Nanobody design against an Exiguobacterium lipocalin-like protein

The nanobody covered a patch of loops, helical segments and a little strand on a lipocalin-like domain-containing protein from Exiguobacterium. This surface offered tyrosine rings and a stretch of methionine, leucine and proline, interspersed with charged side chains. All structures here were computed, and every effect on binding is a prediction rather than a measurement.

Target sequence: MKGWQFNKGESGEKFPDEMAWALFCTVEPKRMDATLPFYYDESVFRFSNGSESFYFKVSPSYHEFEVNVKDERGELLYYQLLRTVGKVEVLEDRRDHGELLIVMSEDRDRTVTTIELTVRPRFRVLVKEHYV

Starting nanobody, numbered sequentially rather than by an antibody scheme: EVQLLESGGGEVQPGGSLRLSCAASGFTVSSDVMSWYRQAPGKQREWVSVISPLGFTSYAESVKGRFTISRDNAKNTLYLQMSSLRAEDTAVYYCAKRGRSGSSSQLHYWGQGTLVTVKP

Backbone model:
Amino acid sequence: MKGWQFNKGESGEKFPDEMAWALFCTVEPKRMDATLPFYYDESVFRFSNGSESFYFKVSPSYHEFEVNVKDERGELLYYQLLRTVGKVEVLEDRRDHGELLIVMSEDRDRTVTTIELTVRPRFRVLVKEHYV
Amino acid sequence: EVQLLESGGGEVQPGGSLRLSCAASGFTVSSDVMSWYRQAPGKQREWVSVISPLGFTSYAESVKGRFTISRDNAKNTLYLQMSSLRAEDTAVYYCAKRGRSGSSSQLHYWGQGTLVTVKP
Repeated sequence: MKGWQFNKGESGEKFPDEMAWALFCTVEPKRMDATLPFYYDESVFRFSNGSESFYFKVSPSYHEFEVNVKDERGELLYYQLLRTVGKVEVLEDRRDHGELLIVMSEDRDRTVTTIELTVRPRFRVLVKEHYV
Repeated sequence: EVQLLESGGGEVQPGGSLRLSCAASGFTVSSDVMSWYRQAPGKQREWVSVISPLGFTSYAESVKGRFTISRDNAKNTLYLQMSSLRAEDTAVYYCAKRGRSGSSSQLHYWGQGTLVTVKP
């Protein structure tokens, strides 16, 4: 949970900053419009852990995150387009273990969904719905 | 159809103030990333300020502390309050709406611009 905090009146910090994403994904983003600060832009990261390949599209100011995961042969393992992301937190960013926590916005004050997405050493996803 | 119409430009002395407006139609100003850009004669258009749907704002270093971006959602209008104006702020100012790659082929929607001249 490094560096993630809500900033009052400044650019939002509910998503990792550009450096944190680049470190986690081990690649520089492909920016849609580099004239904007990262938080207000849409960025694509494409990377691999040696076994699976990942496509992340991040639009922090819209609270959107899209993920596509494919196996070695290019067959789709996982796809999710999330349009109501509350926050994204890097839980671990080590060479041998990379993991995100995605917390969705509350659903009518009753539940919140979390997604724990592991990209290293192998792809794993754990989706939980919690009563609030 | 997305339309953006800037107004409020004019001539002002150094140290003066102006408020630019951008009347938007065809979309809701509070639903999108909105920004101001400017282009001085002979220079590339440069980013000035931006506001997110949730109201977070950022500014180019050259205008930080002097310019304020804001919006009036009831009037569907974006504003740029400019203070402590300097000669280097002379430019045509543009309102911009960021596109979304999944719903449109256009990356930016631009207004026609409004001229701000800061006299020597």

At the start, the binder's CDR1 met target Y62, CDR2 lay over target Y39 and Y40, and CDR3 reached from target M32 to E64. Binder framework residues Y37 and W47 touched target T35 and P37, respectively. Each round mutated the best design so far.

Round 1 combined V50I, R100Y, S101R and L107D. Binder V50 had rested on target Y40 and L107 on target M32, while R100 lay against target Y62 with a salt bridge to E64, and S101 hydrogen-bonded to target E42 and K57. The variant was a far poorer predicted binder, with no reliable pose. Losing the salt bridge may have contributed.

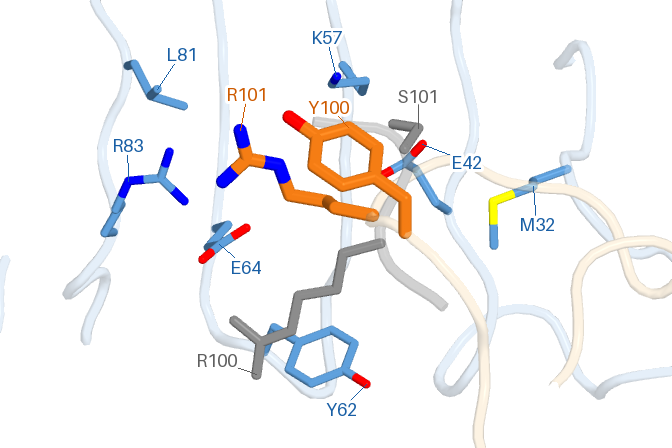
S101R and R100Y are overlaid on the earlier pose, with old side chains gray, new ones orange and target residues, including E42, K57, Y62 and E64, blue. The close-ups each come from a single predicted structure, whose polar contacts are dashed; the text counts only contacts that most of the models share.

Round 2 paired D32N with R98F. Binder D32 had hydrogen-bonded to target Y62. Binder R98 had touched target M32, L36 and Y62 and hydrogen-bonded to target S59 and the backbone of Y40 and D41. The calculation strongly disfavored the pair. No dependable complex emerged to show which mutation was responsible.

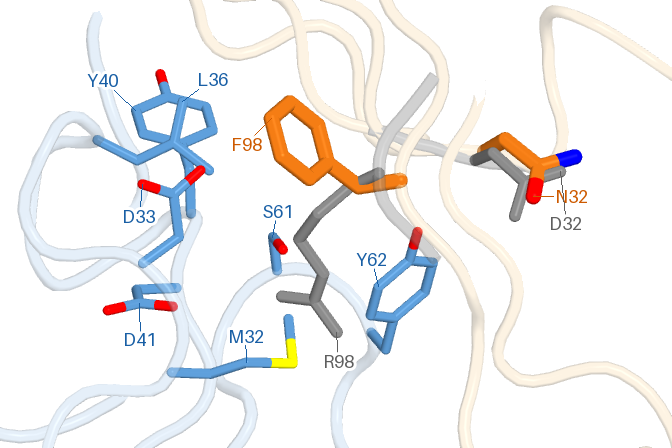
R98F and D32N are overlaid on the earlier pose near target M32, L36, D41 and Y62.

Round 3 introduced S35F, S58N, S101R and L107I. Binder S35 had grazed target L36, S58 had hydrogen-bonded to target Y40, S101 to target E42 and K57, and L107 had leaned on target M32. By the model, this design was much less likely to bind, and its placement was uncertain. Phenylalanine or arginine may have needed more room than the serines left.

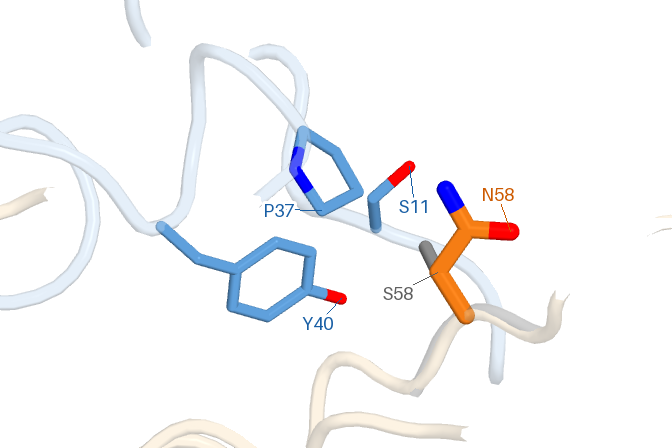
S58N is overlaid on the earlier pose beside target S11, P37 and Y40.

Round 4 tried P53G, T57V and H108T. Binder P53 had sat against target S61 and Y62, the T57 backbone had bonded to target Y40, and H108 had hydrogen-bonded to target D33. The modelled interface deteriorated sharply, leaving no trustworthy pose. Exchanging rigid proline for flexible glycine could have loosened CDR2, and threonine may have been too short to reach target D33.

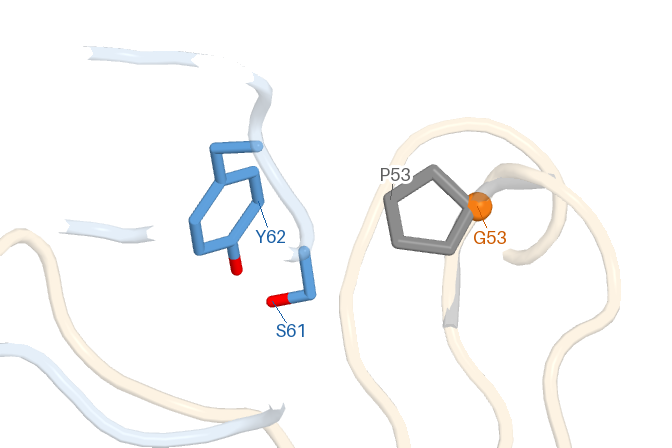
P53G is overlaid on the earlier pose beside target S61 and Y62.

Round 5 made P53I and F56T. The binder's proline had contacted target S61 and Y62, and its phenylalanine had spread across target F6, E10, S11, G12 and Y39. A much poorer predicted binder resulted. It could not be placed with confidence, so altered loop shape and lost nonpolar surface both remained possible causes.

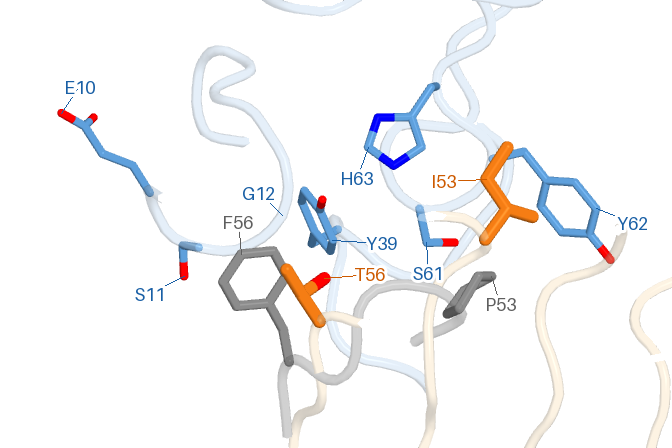
F56T and P53I are shown with target S11, Y39, S61 and Y62.

Round 6 brought together V33I and R100F. Binder V33 had nestled against target Y40 and Y62, with a backbone bond to the latter, and R100 had touched target Y62 while pairing with E64. These mutations were heavily disfavored by the calculation, which found no convincing pose. Phenylalanine cannot form a salt bridge, a plausible cost shared with the tyrosine of round 1.

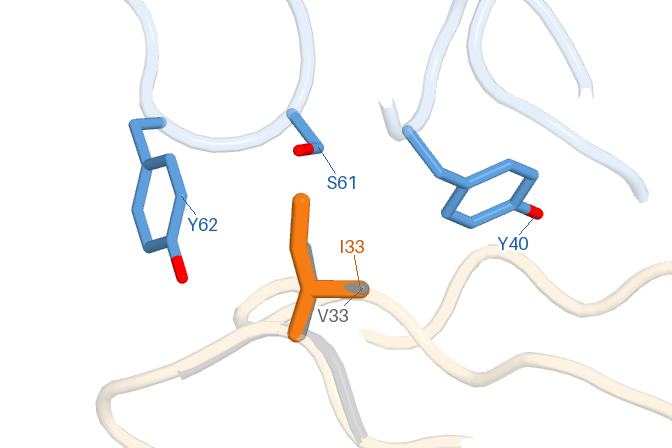
V33I is overlaid on the earlier pose among target Y40, S61 and Y62.

Round 7 tested D32M, S52Y and R98F. Binder D32 had bonded to target Y62, S52 had rested on target Y40, and R98 had made its hydrogen bonds to target Y40, D41 and S59. Binding became far less likely, by the model, and no pose was secure. A tyrosine in place of the small serine might have crowded target Y40, though its effect was not isolated.

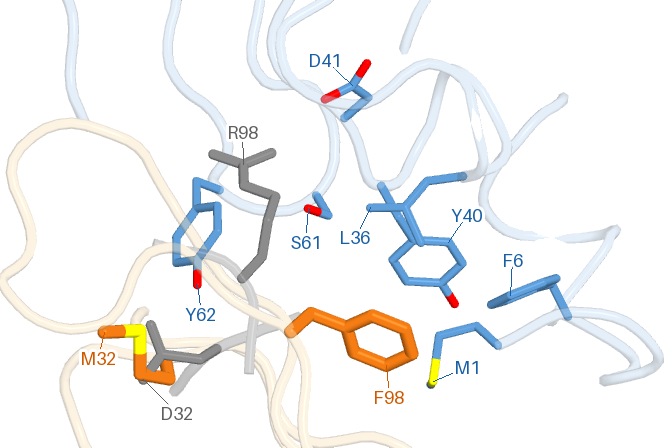
R98F and D32M are shown with target L36, Y40, D41 and Y62.

Round 8 combined F56I, S103T and L107N. Binder F56 had covered target Y39, F6 and E10 through G12, L107 had touched target M32, and S103 had no lasting partner. The modelled interface improved, and this became the best design so far. Binder I56 kept the contact with target Y39 and made a backbone hydrogen bond to Y40, N107 stayed on target M32, and T103 brushed target R83. New backbone bonds joined binder R98 to target Y62 and binder S101 to target R83, although binder D32 and Y37 lost their hydrogen bonds and L54 left target H63. The smaller residue at 56 may have let the loops settle differently, but the gain belonged to the whole set.

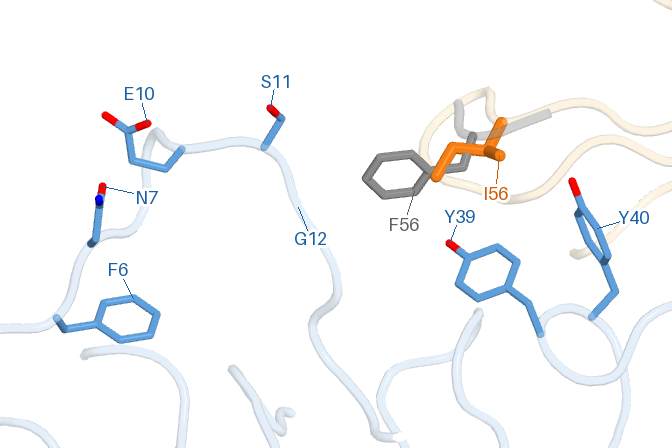
F56I is shown with target F6, S11, Y39 and Y40.

Round 9 applied D32I, V50L, S58F and H108V to that design. Binder D32 had leaned on target Y62, V50 on target L36 and Y40, S58 had hydrogen-bonded to target Y40, and H108 had skimmed target M32, D33 and L36. The result was a far poorer predicted binder without a credible pose. Enlarging both 50 and 58 may have left too little space for target Y40.

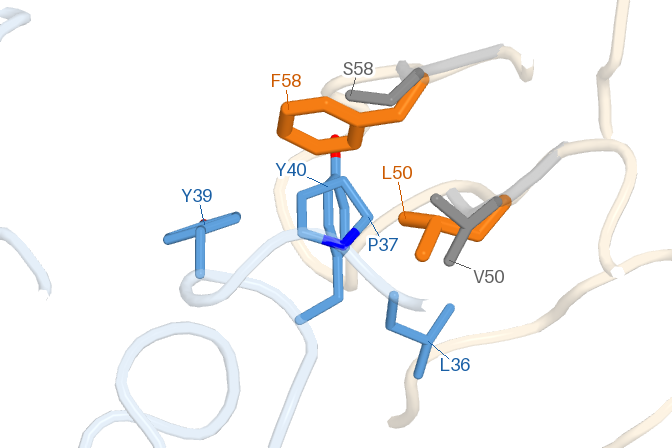
S58F and V50L are overlaid on the earlier pose near target L36, P37, Y39 and Y40.

Round 10 tried D32I, V50D and P53Q. Binder D32 had contacted target Y62, V50 target L36 and Y40, and P53 target S61 and Y62. The calculation disfavored the variant by a wide margin, and the nanobody adopted a different pose. There binder D50 hydrogen-bonded to target Y40, Q53 bonded to the backbone of target Y62, and I32 lay against that same residue. The new bonds apparently did not make up for losing the earlier nonpolar fit.

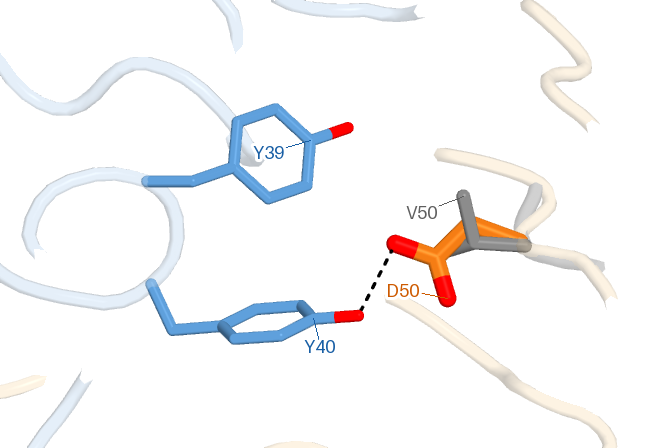
V50D is shown near target Y39 and Y40, with the old binder overlaid on the new pose.

Round 11 introduced S31D, V50M and I56L. Binder S31 had just reached target Y62, V50 had sat on target L36 and Y40, and I56 had met target Y39 and Y40. The modelled interface deteriorated greatly, with no settled pose. Both valine and isoleucine branch close to the backbone, and that compact shape may have mattered more than hydrophobicity alone.

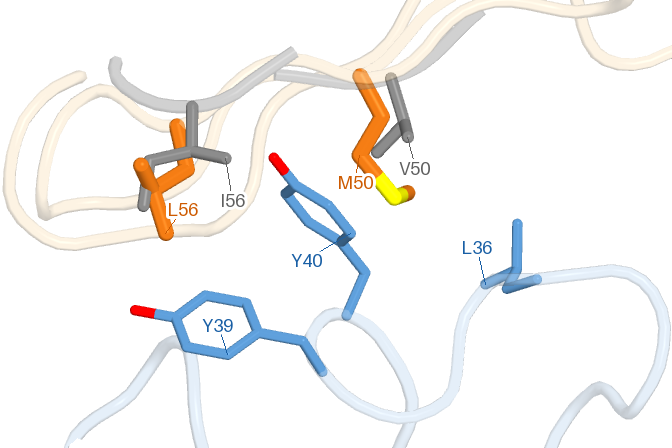
I56L and V50M are shown with target L36, Y39 and Y40.

Round 12 paired S31R with R98F. Binder S31 had grazed target Y62, while R98 had touched target M32 and Y62 and hydrogen-bonded to target Y40, D41, S59 and Y62. This was a better predicted binder and was carried forward. Binder F98 lay against target M32, L36, D41, E42 and Y62, whereas binder R31 only brushed target Y62. Binder D32, Y37 and L54 regained their starting interactions, and S101 lost its bond to target R83. The ring probably filled this partly nonpolar site well enough to replace arginine's hydrogen bonds, though S31R may also have helped. The losses in rounds 2 and 7 therefore seemed to reflect the accompanying mutations or the earlier background.

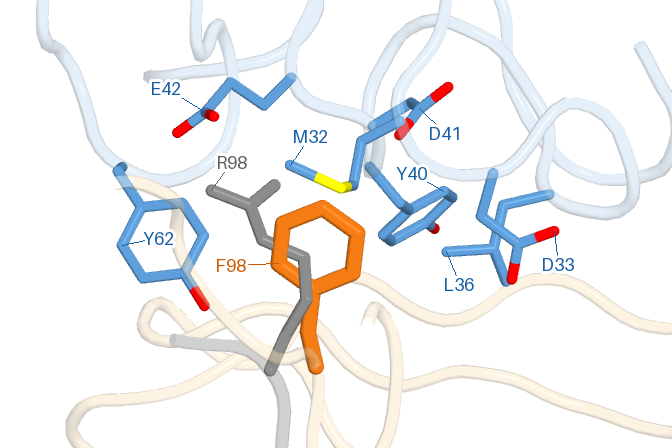
R98F is shown among target M32, L36, D41, E42 and Y62.

Round 13 made S52L and L54Y, where the binder's serine had touched target Y40 and its leucine target H63. The model rated the variant much less likely to bind and gave it no reliable placement. Extra bulk may have kept CDR2 from sitting close to the target.

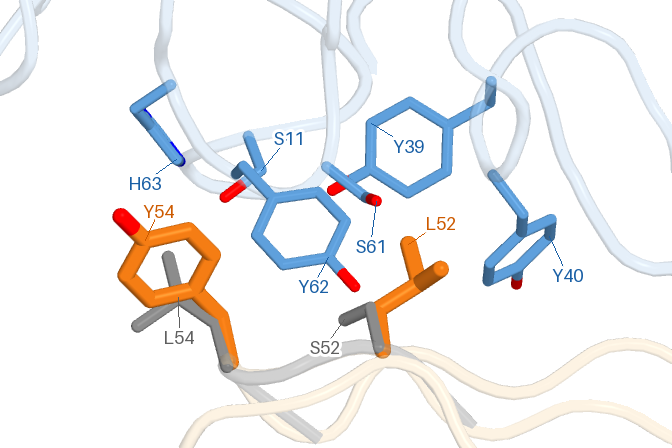
S52L and L54Y are overlaid on the earlier pose near target Y39, Y40 and H63.

Round 14 tested I56L and N107W. Binder I56 had contacted target S11 and Y39, with a backbone bond to Y40, and N107 had rested on target M32. The design was a poorer predicted binder. Binder L56 still met target Y39 and Y40, but W107 hardly reached target M32, and binder V33 came away from target Y40. The large tryptophan seemed to add no useful packing.

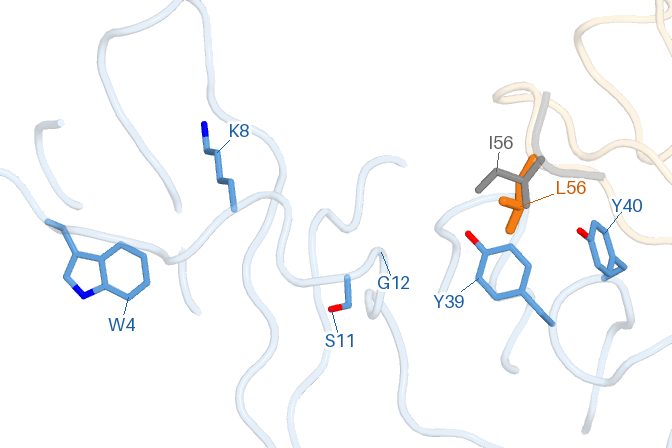
I56L is shown with target S11, G12, Y39 and Y40.

Round 15 combined D32M, V50Y and H108V. Binder D32 and H108 had hydrogen-bonded to target Y62 and D33, respectively, and V50 had lain against target L36 and Y40. The modelled interface deteriorated severely, and the pose changed. Binder Y50 now bonded to target Y39 and H63, while the new methionine and valine only skimmed target Y62 and L36. The tyrosine was probably too large for the space valine had occupied.

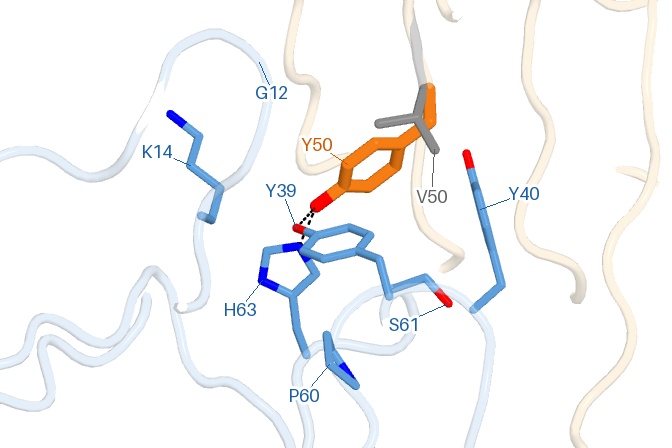
V50Y is shown near target Y39, Y40 and H63, with the old binder overlaid on the new pose.

Round 16 tried V33I, S52G, L54N and F98V. Binder V33 had touched target Y40 and Y62, S52 target Y40, and L54 target H63, while F98 had spanned target M32, L36, D41, E42 and Y62. The calculation strongly disfavored this set. Binder I33 kept both tyrosine contacts and N54 bonded to target Y39, but G52 made only glancing contact and V98 reached only target L36. Binder V50 and I56 also lost packing, suggesting that the smaller side chains left the interface underfilled.

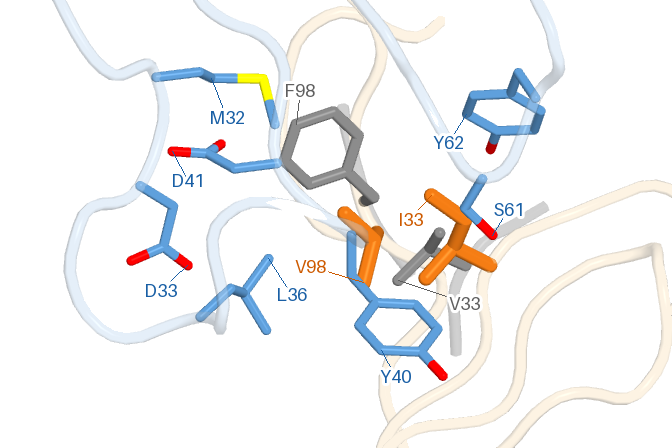
F98V and V33I are shown with target M32, L36, Y40 and Y62.

Round 17 introduced L54G, S58D, S101G and S104P. Binder L54 had leaned on target H63, S58 had hydrogen-bonded to target Y40, S101 to target E42 and K57, and S104 had no consistent contact. The variant was more likely to bind, by the model, and became the best design so far. Binder D58 lay against target P37 and Y40, G101 kept a backbone bond to target E42, P104 grazed target R31 and M32, and G54 had no stable partner. Binder N107 gained contact with target D33. With hydrogen bonds lost, the contacts did not readily explain the gain; the glycines and proline may have favored a suitable loop shape.

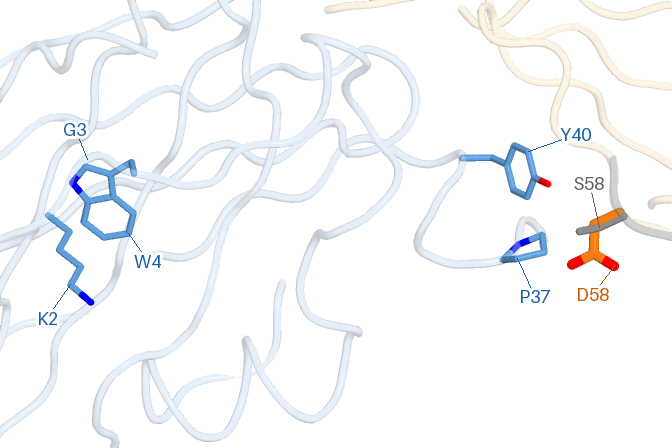
S58D is shown with target W4, P37 and Y40.

The round 17 design was the best overall and a far better predicted binder than the start, with a confidently modelled interface. It carried S31R, L54G, F56I, S58D, R98F, S101G, S103T, S104P and L107N.

Final sequence: EVQLLESGGGEVQPGGSLRLSCAASGFTVSRDVMSWYRQAPGKQREWVSVISPGGITDYAESVKGRFTISRDNAKNTLYLQMSSLRAEDTAVYYCAKFGRGGTPSQNHYWGQGTLVTVKP

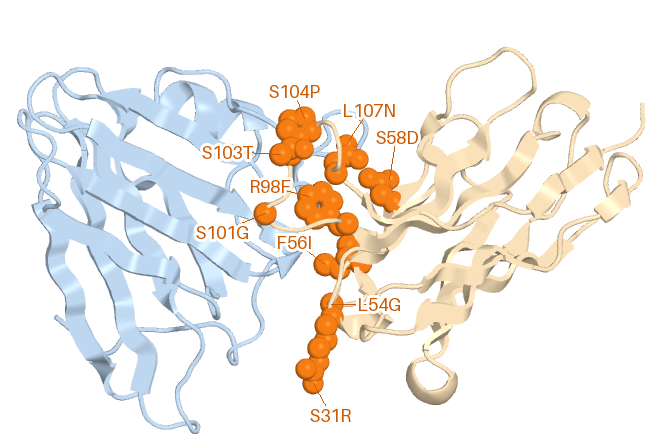
The final complex is shown with the target pale blue, the binder pale orange and side chains that differ from the start as orange spheres.

The predictions favored a binder that fitted compact side chains around target Y39, Y40 and Y62: valine at 33 and 50, serine at 52, proline at 53 and isoleucine at 56, with aspartate accepted at 58. They favored phenylalanine at 98, between target M32, L36 and Y62, and the best design retained framework W47 against target L36 and P37. Polar contacts completed the interface, from binder D32 to target Y62, R100 to target E64, Y37 and H108 to target D33, and N107 to the backbone of target M32. Binder positions 54 and 101 could do without side chains.

Because mutations always came in groups, each preference remained an inference. The calculation disfavored every design that replaced binder D32, V33, V50, S52, P53 or H108, or that traded R100 for an aromatic residue. It also disfavored those with leucine or threonine at 56, valine at 98 or arginine at 101. Overall, the predictions favored keeping the polar pairings, filling the site at 98 with a ring, and avoiding added bulk in CDR2 around target Y40.